Designing an antibody Fv against ribosomal protein uL23

Our target is the large ribosomal subunit protein uL23 from Gammaproteobacteria: MKTELYSIIKSPYLTEKVSSLMGESNQYAFKVDINATKLQVKKAIEGYFSVDVEDVNIIKVKGKTKRSRYRIRKKSDWKKAYVKLADGQSIEVTSE

Our starting antibody has these heavy and light variable domains: VH: EVQLVESGGGLVQPGGSLRLSCAASGFTFRDYKMHWVRQAPGKGLEWVGLIIVMFRFIIYDPKFQDRATISADNSKNTAYLQMNSLRAEDTAVYYCARGDGHYIDYWGQGTLVTVSS VL: DIQMTQSPSSLSASVGDRVTITCRASRDIRDLLNWYQQKPGKAPKVLIYYADNLAEGVPSRFSGSGSGTDYTLTISSLQPEDFATYYCLQLRRLPGTFGQGTKVEIK

In silico complex, binder last:
Amino acid sequence: MKTELYSIIKSPYLTEKVSSLMGESNQYAFKVDINATKLQVKKAIEGYFSVDVEDVNIIKVKGKTKRSRYRIRKKSDWKKAYVKLADGQSIEVTSE
Amino acid sequence: EVQLVESGGGLVQPGGSLRLSCAASGFTFRDYKMHWVRQAPGKGLEWVGLIIVMFRFIIYDPKFQDRATISADNSKNTAYLQMNSLRAEDTAVYYCARGDGHYIDYWGQGTLVTVSS
Amino acid sequence: DIQMTQSPSSLSASVGDRVTITCRASRDIRDLLNWYQQKPGKAPKVLIYYADNLAEGVPSRFSGSGSGTDYTLTISSLQPEDFATYYCLQLRRLPGTFGQGTKVEIK
């Protein structure tokens, strides 16, 4: 079953702090679909960026609880993926 | 249904600049990659670069890195290729093409750029 | 960069012939090899993607095979509309690279 690449990766999660720390280890962070697997993330990143992915680590981030005047809401859980690229490869995203 | 229309080609003097446009329709532009490929008269296909529209990730063949600029305007469903410091060997038909994963699935009809005195 | 070596550079064939075109990559491209057909004055058109997947609307006489570094496009019974130039393309690694092309001509 072929997975649509753009449905797996939601956005880059590339803060200056993350980029600095991950650049030394050649890792990048992305917000991914809540149901994404390591294999799906690997294939999506490789398809999007034409890079070789050596490893993927996924962290499920629990949604925060917020109060409004009349109810309590919980933000949805989400997933963050740390993706390690093969040596000598990089991803650079140009900001608008 | 899927259409890609290049424009902006024409005659340019050596050392000049040119901006090519690729108007896309029939698909969700921001979900795809847009490639630029050129073909000198009587020659083979040569990859210039691409943009991943959603992430603004831009990659060039190194030989164009210092004088080409690829960009996109998602509100206009349009990709752009700016070429500077043009030389005679840059004379070619320039194609834009839609990328999906690791292949190109649709091509425009191309626009001719001629670099001549 | 990954180099693509395509052969032959040209061939002459008759309608009905079996035609085979090869591409060799300088490194493993994990079946991410694509084949394109280009007729004179026209844009290229995808035939085969990811080594052996036939693109929509492409006649079944076209097939792809291969793995690793060695890939083949086969036309089982050449038709008049198949006289064109054929290119392979890899996009496993950027920059993308095309083979030099194979011109298929009428004998």

Residues are numbered sequentially along each chain, without an antibody numbering scheme. Every structure here is computed, and each change in binding reflects how a prediction model rates the interface, with nothing measured.

Let's look at the site. The target offers a hydrophobic patch where Tyr48 and Phe49, on a helix, meet Ile9, Pro12 and Ile91. The antibody covers it with heavy Ile52, Phe55 and Phe57 from CDR-H2, while heavy Lys33 and His102 hydrogen-bond to the helix backbone. On one flank, light Arg30, Arg92 and Arg93 gather around the target's Asp52. Elsewhere, heavy Arg56 pairs with the target's Glu96, and heavy Asp31 rests against its Tyr6. We compare each mutant with the current lead, which at first is this starting design.

Mutant 1. We begin with two swaps, heavy F55S and heavy I58S, and predicted affinity is much lower. In the lead, heavy Phe55 lies against the target's Ile9, Ser11, Pro12, Tyr48 and Phe49, whereas heavy Ile58 has no consistent contact. The mutant cannot be placed with confidence. Losing a large ring from an oily patch is the likely cause, although the second swap could also disturb the loop.

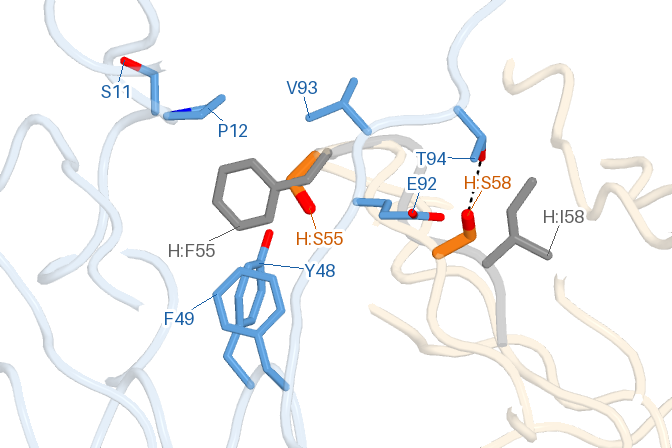
Heavy F55S and I58S near the target's Pro12, Tyr48 and Phe49, with old side chains gray, new ones orange and target residues blue. The close-ups each come from a single predicted structure, whose polar contacts are dashed; the discussion ignores those that don't recur across predictions.

Mutant 2. Light R30V gives lower predicted affinity. This CDR-L1 arginine forms a salt bridge with the target's Asp52, while also sitting near the like-charged Lys42. Valine removes both the attraction and the repulsion, and the pose becomes uncertain. We can infer that the bridge is worth more than the repulsion costs.

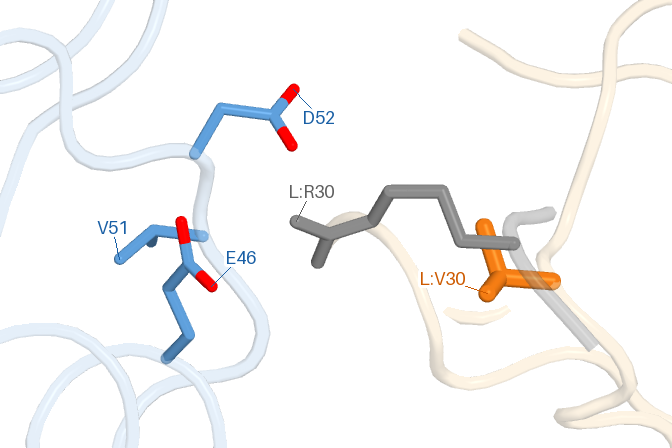
Light R30V beside the target's Glu46, Val51 and Asp52.

Mutant 3. Pair heavy D31E with light R93H, and predicted affinity drops sharply. Heavy Asp31 touches the target's Tyr6, and light Arg93 bridges to Asp52 and leans on Gln89. Glutamate keeps its charge but reaches further, while histidine is shorter than arginine and mostly neutral. Losing the bridge is a plausible explanation, but without a reliable pose or separate swaps we cannot divide the blame.

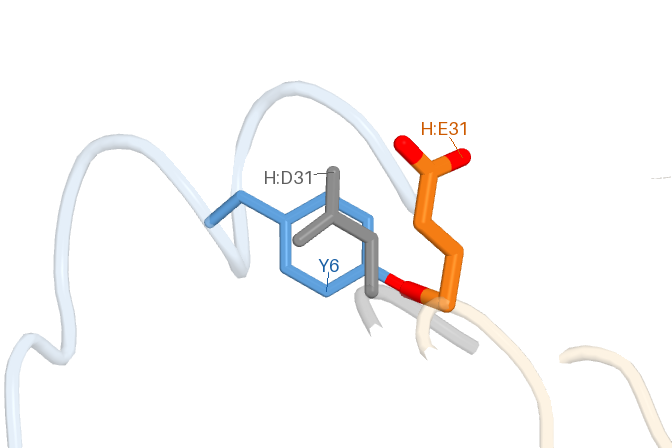
Heavy D31E with the target's Tyr6.

Mutant 4. With heavy F55V alone, predicted affinity is far lower, and the model settles on no dependable arrangement. Valine is hydrophobic, but it is short and branches close to the backbone. It probably cannot span the target surface from Pro12 to Phe49 as the ring does, which suggests that greasiness alone is insufficient.

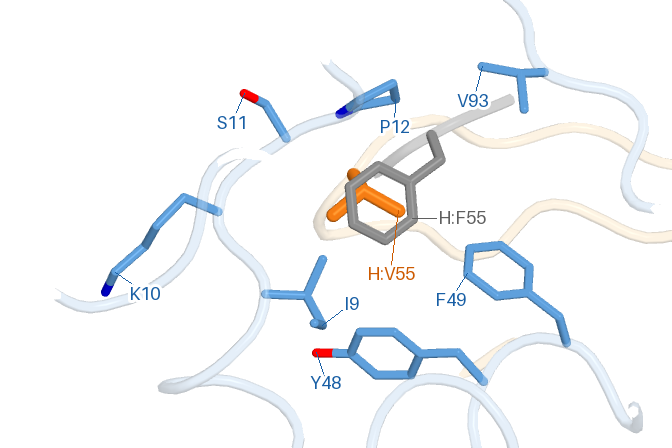
Heavy F55V facing the target's Ile9, Pro12, Tyr48 and Phe49.

Mutant 5. Next come heavy F55I and light R30H, for a large fall in predicted affinity. Isoleucine lacks the flat face that phenylalanine presents to the target's patch, and histidine is a poor substitute for arginine opposite the target's Asp52. No trustworthy pose emerges, and either swap could contribute.

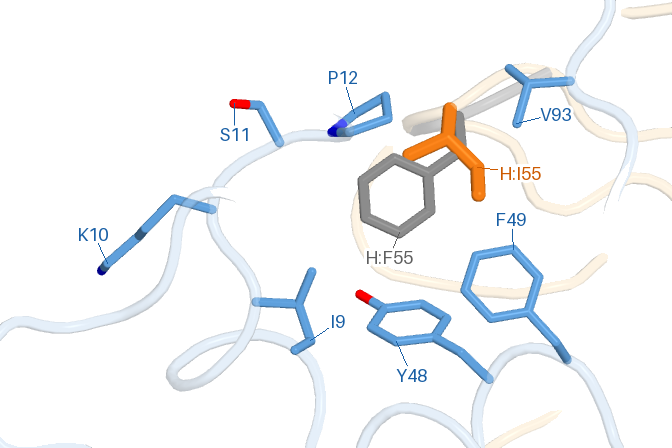
Heavy F55I, laid onto the earlier design's pose, near the target's Pro12, Tyr48 and Phe49.

Mutant 6. Heavy F55N together with heavy H102L lowers predicted affinity. Asparagine brings a polar amide to a position that faces the hydrophobic patch. In CDR-H3, His102 lies against the target's Glu46 and Gly47 and hydrogen-bonds to the Glu46 backbone, which a leucine side chain cannot do. The pose is again unreliable, and the contacts do not tell us why this loss is smaller than with valine at heavy 55.

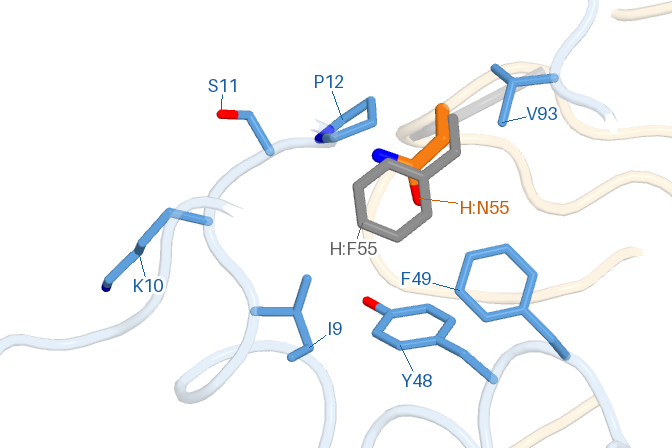
Heavy F55N, placed on the earlier design's pose, with the target's Ile9, Pro12, Tyr48 and Phe49.

Mutant 7. Heavy M54D leaves predicted affinity about the same. The methionine only grazes the target's Lys10 and Tyr48, while the aspartate hydrogen-bonds to Tyr6 and the pose shifts. Heavy Phe55 gains the target's Tyr6 but loses Ser11, and heavy Phe57 picks up Pro12 and Phe30. Meanwhile, heavy Asp31 leaves Tyr6 and heavy Lys33 loses its bond to the Gly47 backbone. Gains and losses seem to cancel, and we keep the current lead.

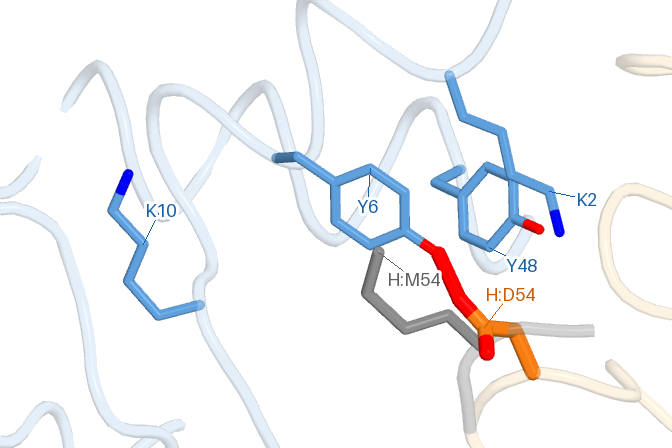
Heavy M54D among the target's Lys2, Tyr6, Lys10 and Tyr48.

Mutant 8. For heavy F55P, predicted affinity is much lower. Proline's small ring folds back onto its own backbone, offering little reach toward the target's Tyr48 and Phe49, and it may also reshape CDR-H2. With no convincing pose, both remain inferences.

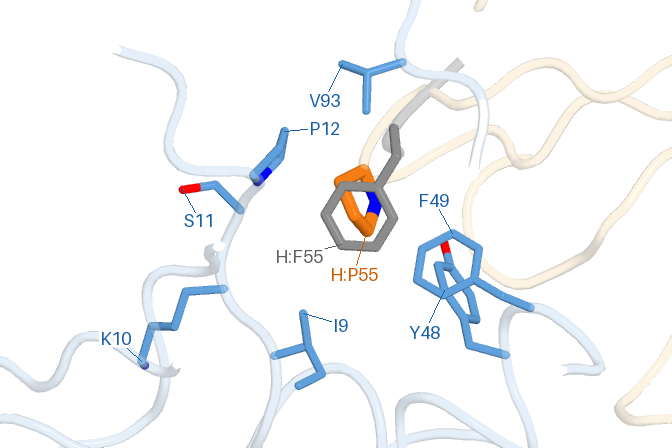
Heavy F55P opposite the target's Ile9, Pro12, Tyr48 and Phe49.

Mutant 9. Heavy F55Y comes out lower in predicted affinity. Tyrosine preserves the ring and adds only a hydroxyl, yet the model loses confidence in the placement. Perhaps the target's patch has neither room nor a polar partner for that group. Keeping the ring does cost less than switching to valine or proline.

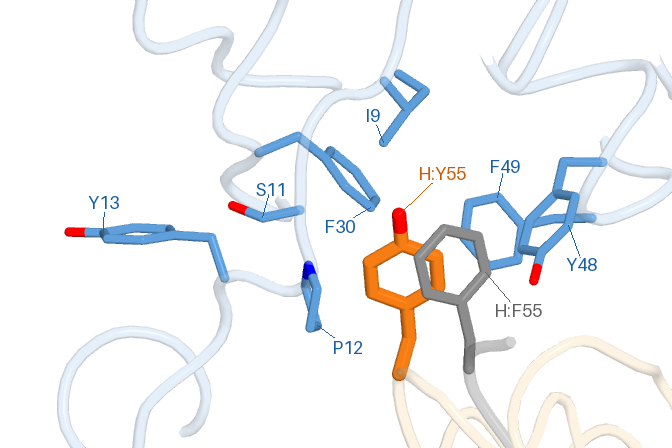
Heavy F55Y with the target's Pro12, Tyr13, Phe30, Tyr48 and Phe49.

Mutant 10. Light R92N, in CDR-L3, also yields lower predicted affinity. The arginine forms a salt bridge with the target's Asp52, and the shorter, neutral asparagine cannot replace it. The pose turns doubtful, suggesting that the neighbouring arginines do not make this one redundant.

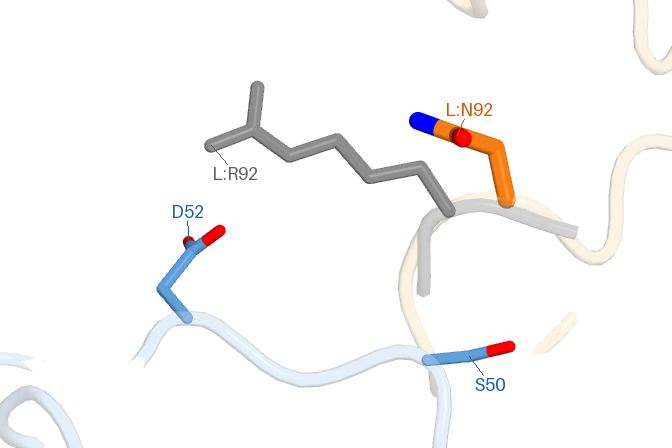
Light R92N next to the target's Ser50 and Asp52.

Mutant 11. With heavy F57Y, predicted affinity is much higher, and this becomes the current lead. Tyrosine sits against the target's Phe49, Ile91 and Glu92, just as phenylalanine does, while heavy Arg56 loses its salt bridge to Glu96. These contacts do not explain the gain. A hydroxyl may suit this more polar edge of the patch, but we see no new hydrogen bond.

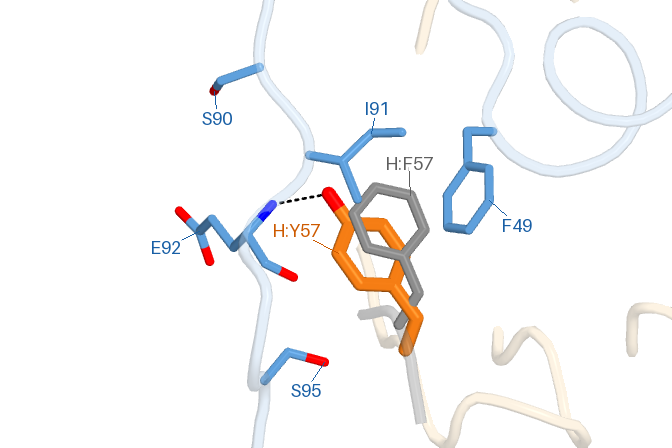
Heavy F57Y alongside the target's Phe49, Ile91 and Glu92.

Mutant 12. Heavy M54L makes no real difference to predicted affinity. Methionine and leucine both just brush the target's Ile9, Lys10 and Tyr48, so one loosely engaged hydrophobic side chain seems as good as the other. We keep methionine.

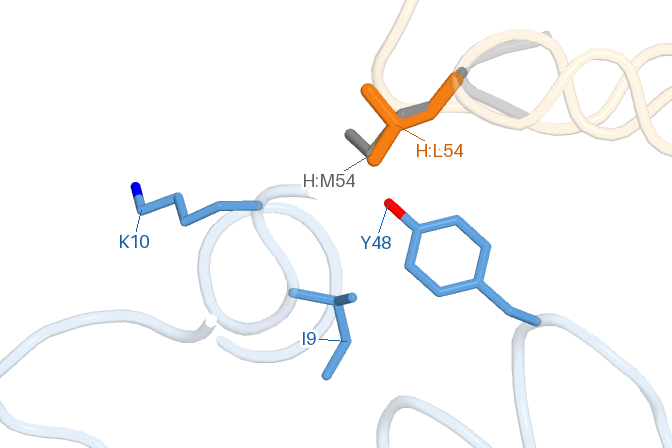
Heavy M54L near the target's Ile9, Lys10 and Tyr48.

Mutant 13. Combining heavy D31F and heavy D100N gives higher predicted affinity, and we carry both forward. Heavy 31 keeps its backbone hydrogen bond to the target's Tyr48 but stops packing against Tyr6. Heavy 100 trades faint contact with the target's Lys2 and Leu5 for faint contact with Tyr6. Nearby, heavy Arg30 now bonds to the target's Lys10 backbone and heavy Met54 settles against Ile9, while heavy Phe55 loses Ser11. Shedding negative charge may help the loops seat against this acid-edged patch, but neither swap can be credited alone.

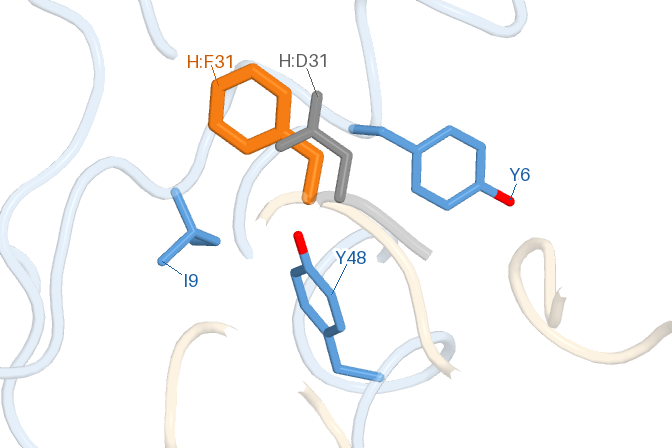
Heavy D31F with the target's Tyr6, Ile9 and Tyr48.

Mutant 14. Now we try heavy F55I by itself, and predicted affinity is far lower. In the current lead, the ring contacts the target's Pro12, Phe30, Tyr48 and Phe49. With isoleucine, no credible pose remains. This swap is therefore costly on its own here, probably because a branched chain fits poorly among those rings.

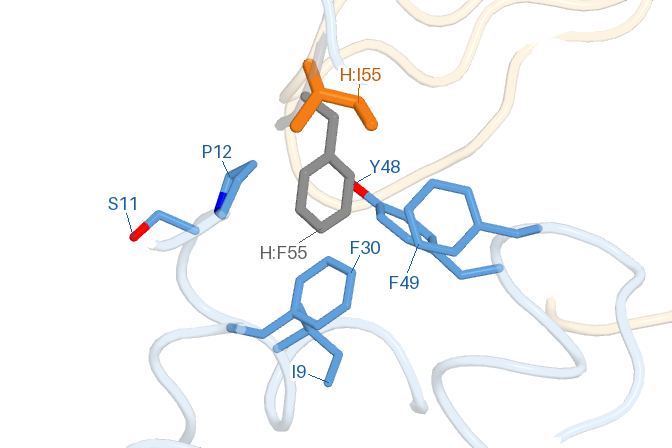
Heavy F55I facing the target's Pro12, Phe30, Tyr48 and Phe49.

Mutant 15. Heavy V53A raises predicted affinity and becomes the current lead. Valine has no persistent target contact, and alanine only skims Glu96, so the effect looks indirect. Heavy Arg30 gains packing and a salt bridge with the target's Glu96, and heavy Met54 packs against Tyr48. In exchange, heavy Lys33 loses its bond to the Tyr48 backbone and heavy Tyr57 loses Glu92. The smaller side chain may make room for the target's tail to approach.

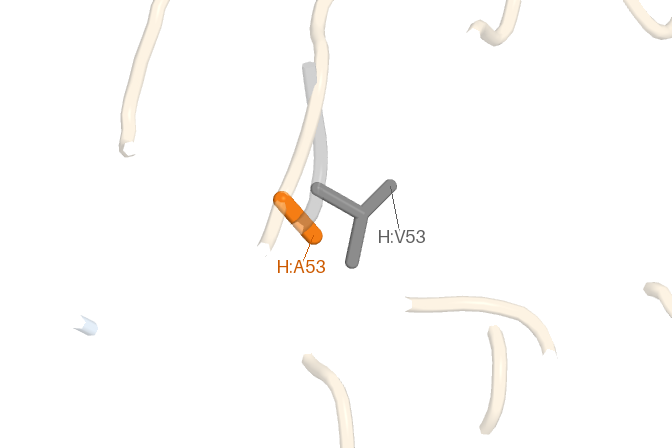
Heavy V53A, with no target residue close enough to be drawn.

Mutant 16. Heavy F55W makes predicted affinity much lower. Tryptophan keeps the contacts with the target's Ile9, Pro12, Phe30, Tyr48, Phe49 and Val93, adds Ser11 and hydrogen-bonds to Tyr48. Heavy Lys33 and Tyr57 also gain bonds to the helix backbone. However, the backbone bond between heavy 55 and the target's Thr94 disappears, heavy Arg30 loses both Lys10 and Glu96, and light Arg30 sits near the like-charged Lys42. The larger ring seems to win local contacts at the expense of the surrounding fit.

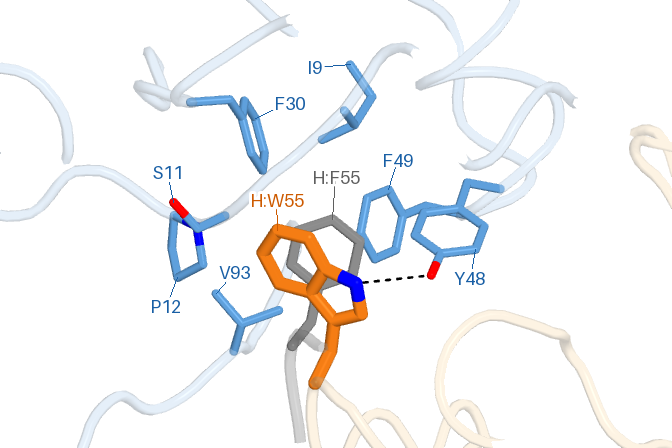
Heavy F55W among the target's Pro12, Phe30, Tyr48, Phe49 and Val93.

The best design overall is mutant 15, carrying heavy D31F, V53A, F57Y and D100N. Its modelled interface is confident, and its predicted affinity is much higher than at the start: VH: EVQLVESGGGLVQPGGSLRLSCAASGFTFRFYKMHWVRQAPGKGLEWVGLIIAMFRYIIYDPKFQDRATISADNSKNTAYLQMNSLRAEDTAVYYCARGNGHYIDYWGQGTLVTVSS VL: DIQMTQSPSSLSASVGDRVTITCRASRDIRDLLNWYQQKPGKAPKVLIYYADNLAEGVPSRFSGSGSGTDYTLTISSLQPEDFATYYCLQLRRLPGTFGQGTKVEIK

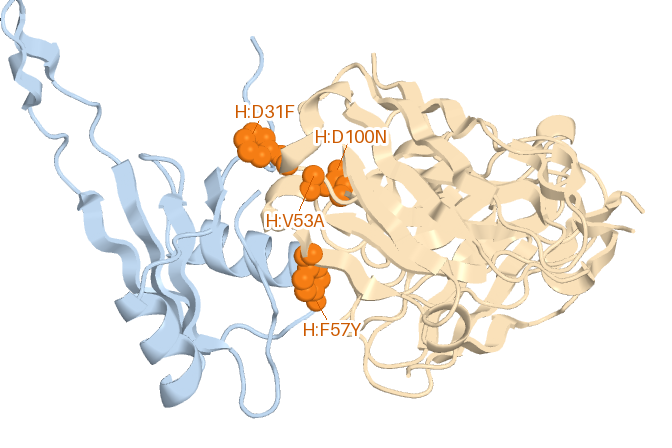
The final complex, with the target pale blue, the antibody pale orange and side chains that differ from the start as orange spheres.

So what does this target want? The predictions favor phenylalanine at heavy 55, lying across the target's Pro12, Phe30, Tyr48 and Phe49, with heavy Ile52 and Met54 alongside. They favor tyrosine at heavy 57, against the target's Phe49 and Ile91. A small residue at heavy 53 does well, apparently letting heavy Arg30 reach the target's Glu96. Heavy Phe31 and Asn100 are favored as a pair, with the asparagine bonding to the target's Tyr6 in the final model. Heavy Lys33 and His102 continue to hold the target's helix backbone, though neither is tested alone.

On the light chain, the predictions favor keeping arginine opposite the target's Asp52, with direct evidence at 30 and 92 and weaker evidence at 93. They argue against removing those charges, and against making heavy 55 smaller, branched, more polar or bulkier.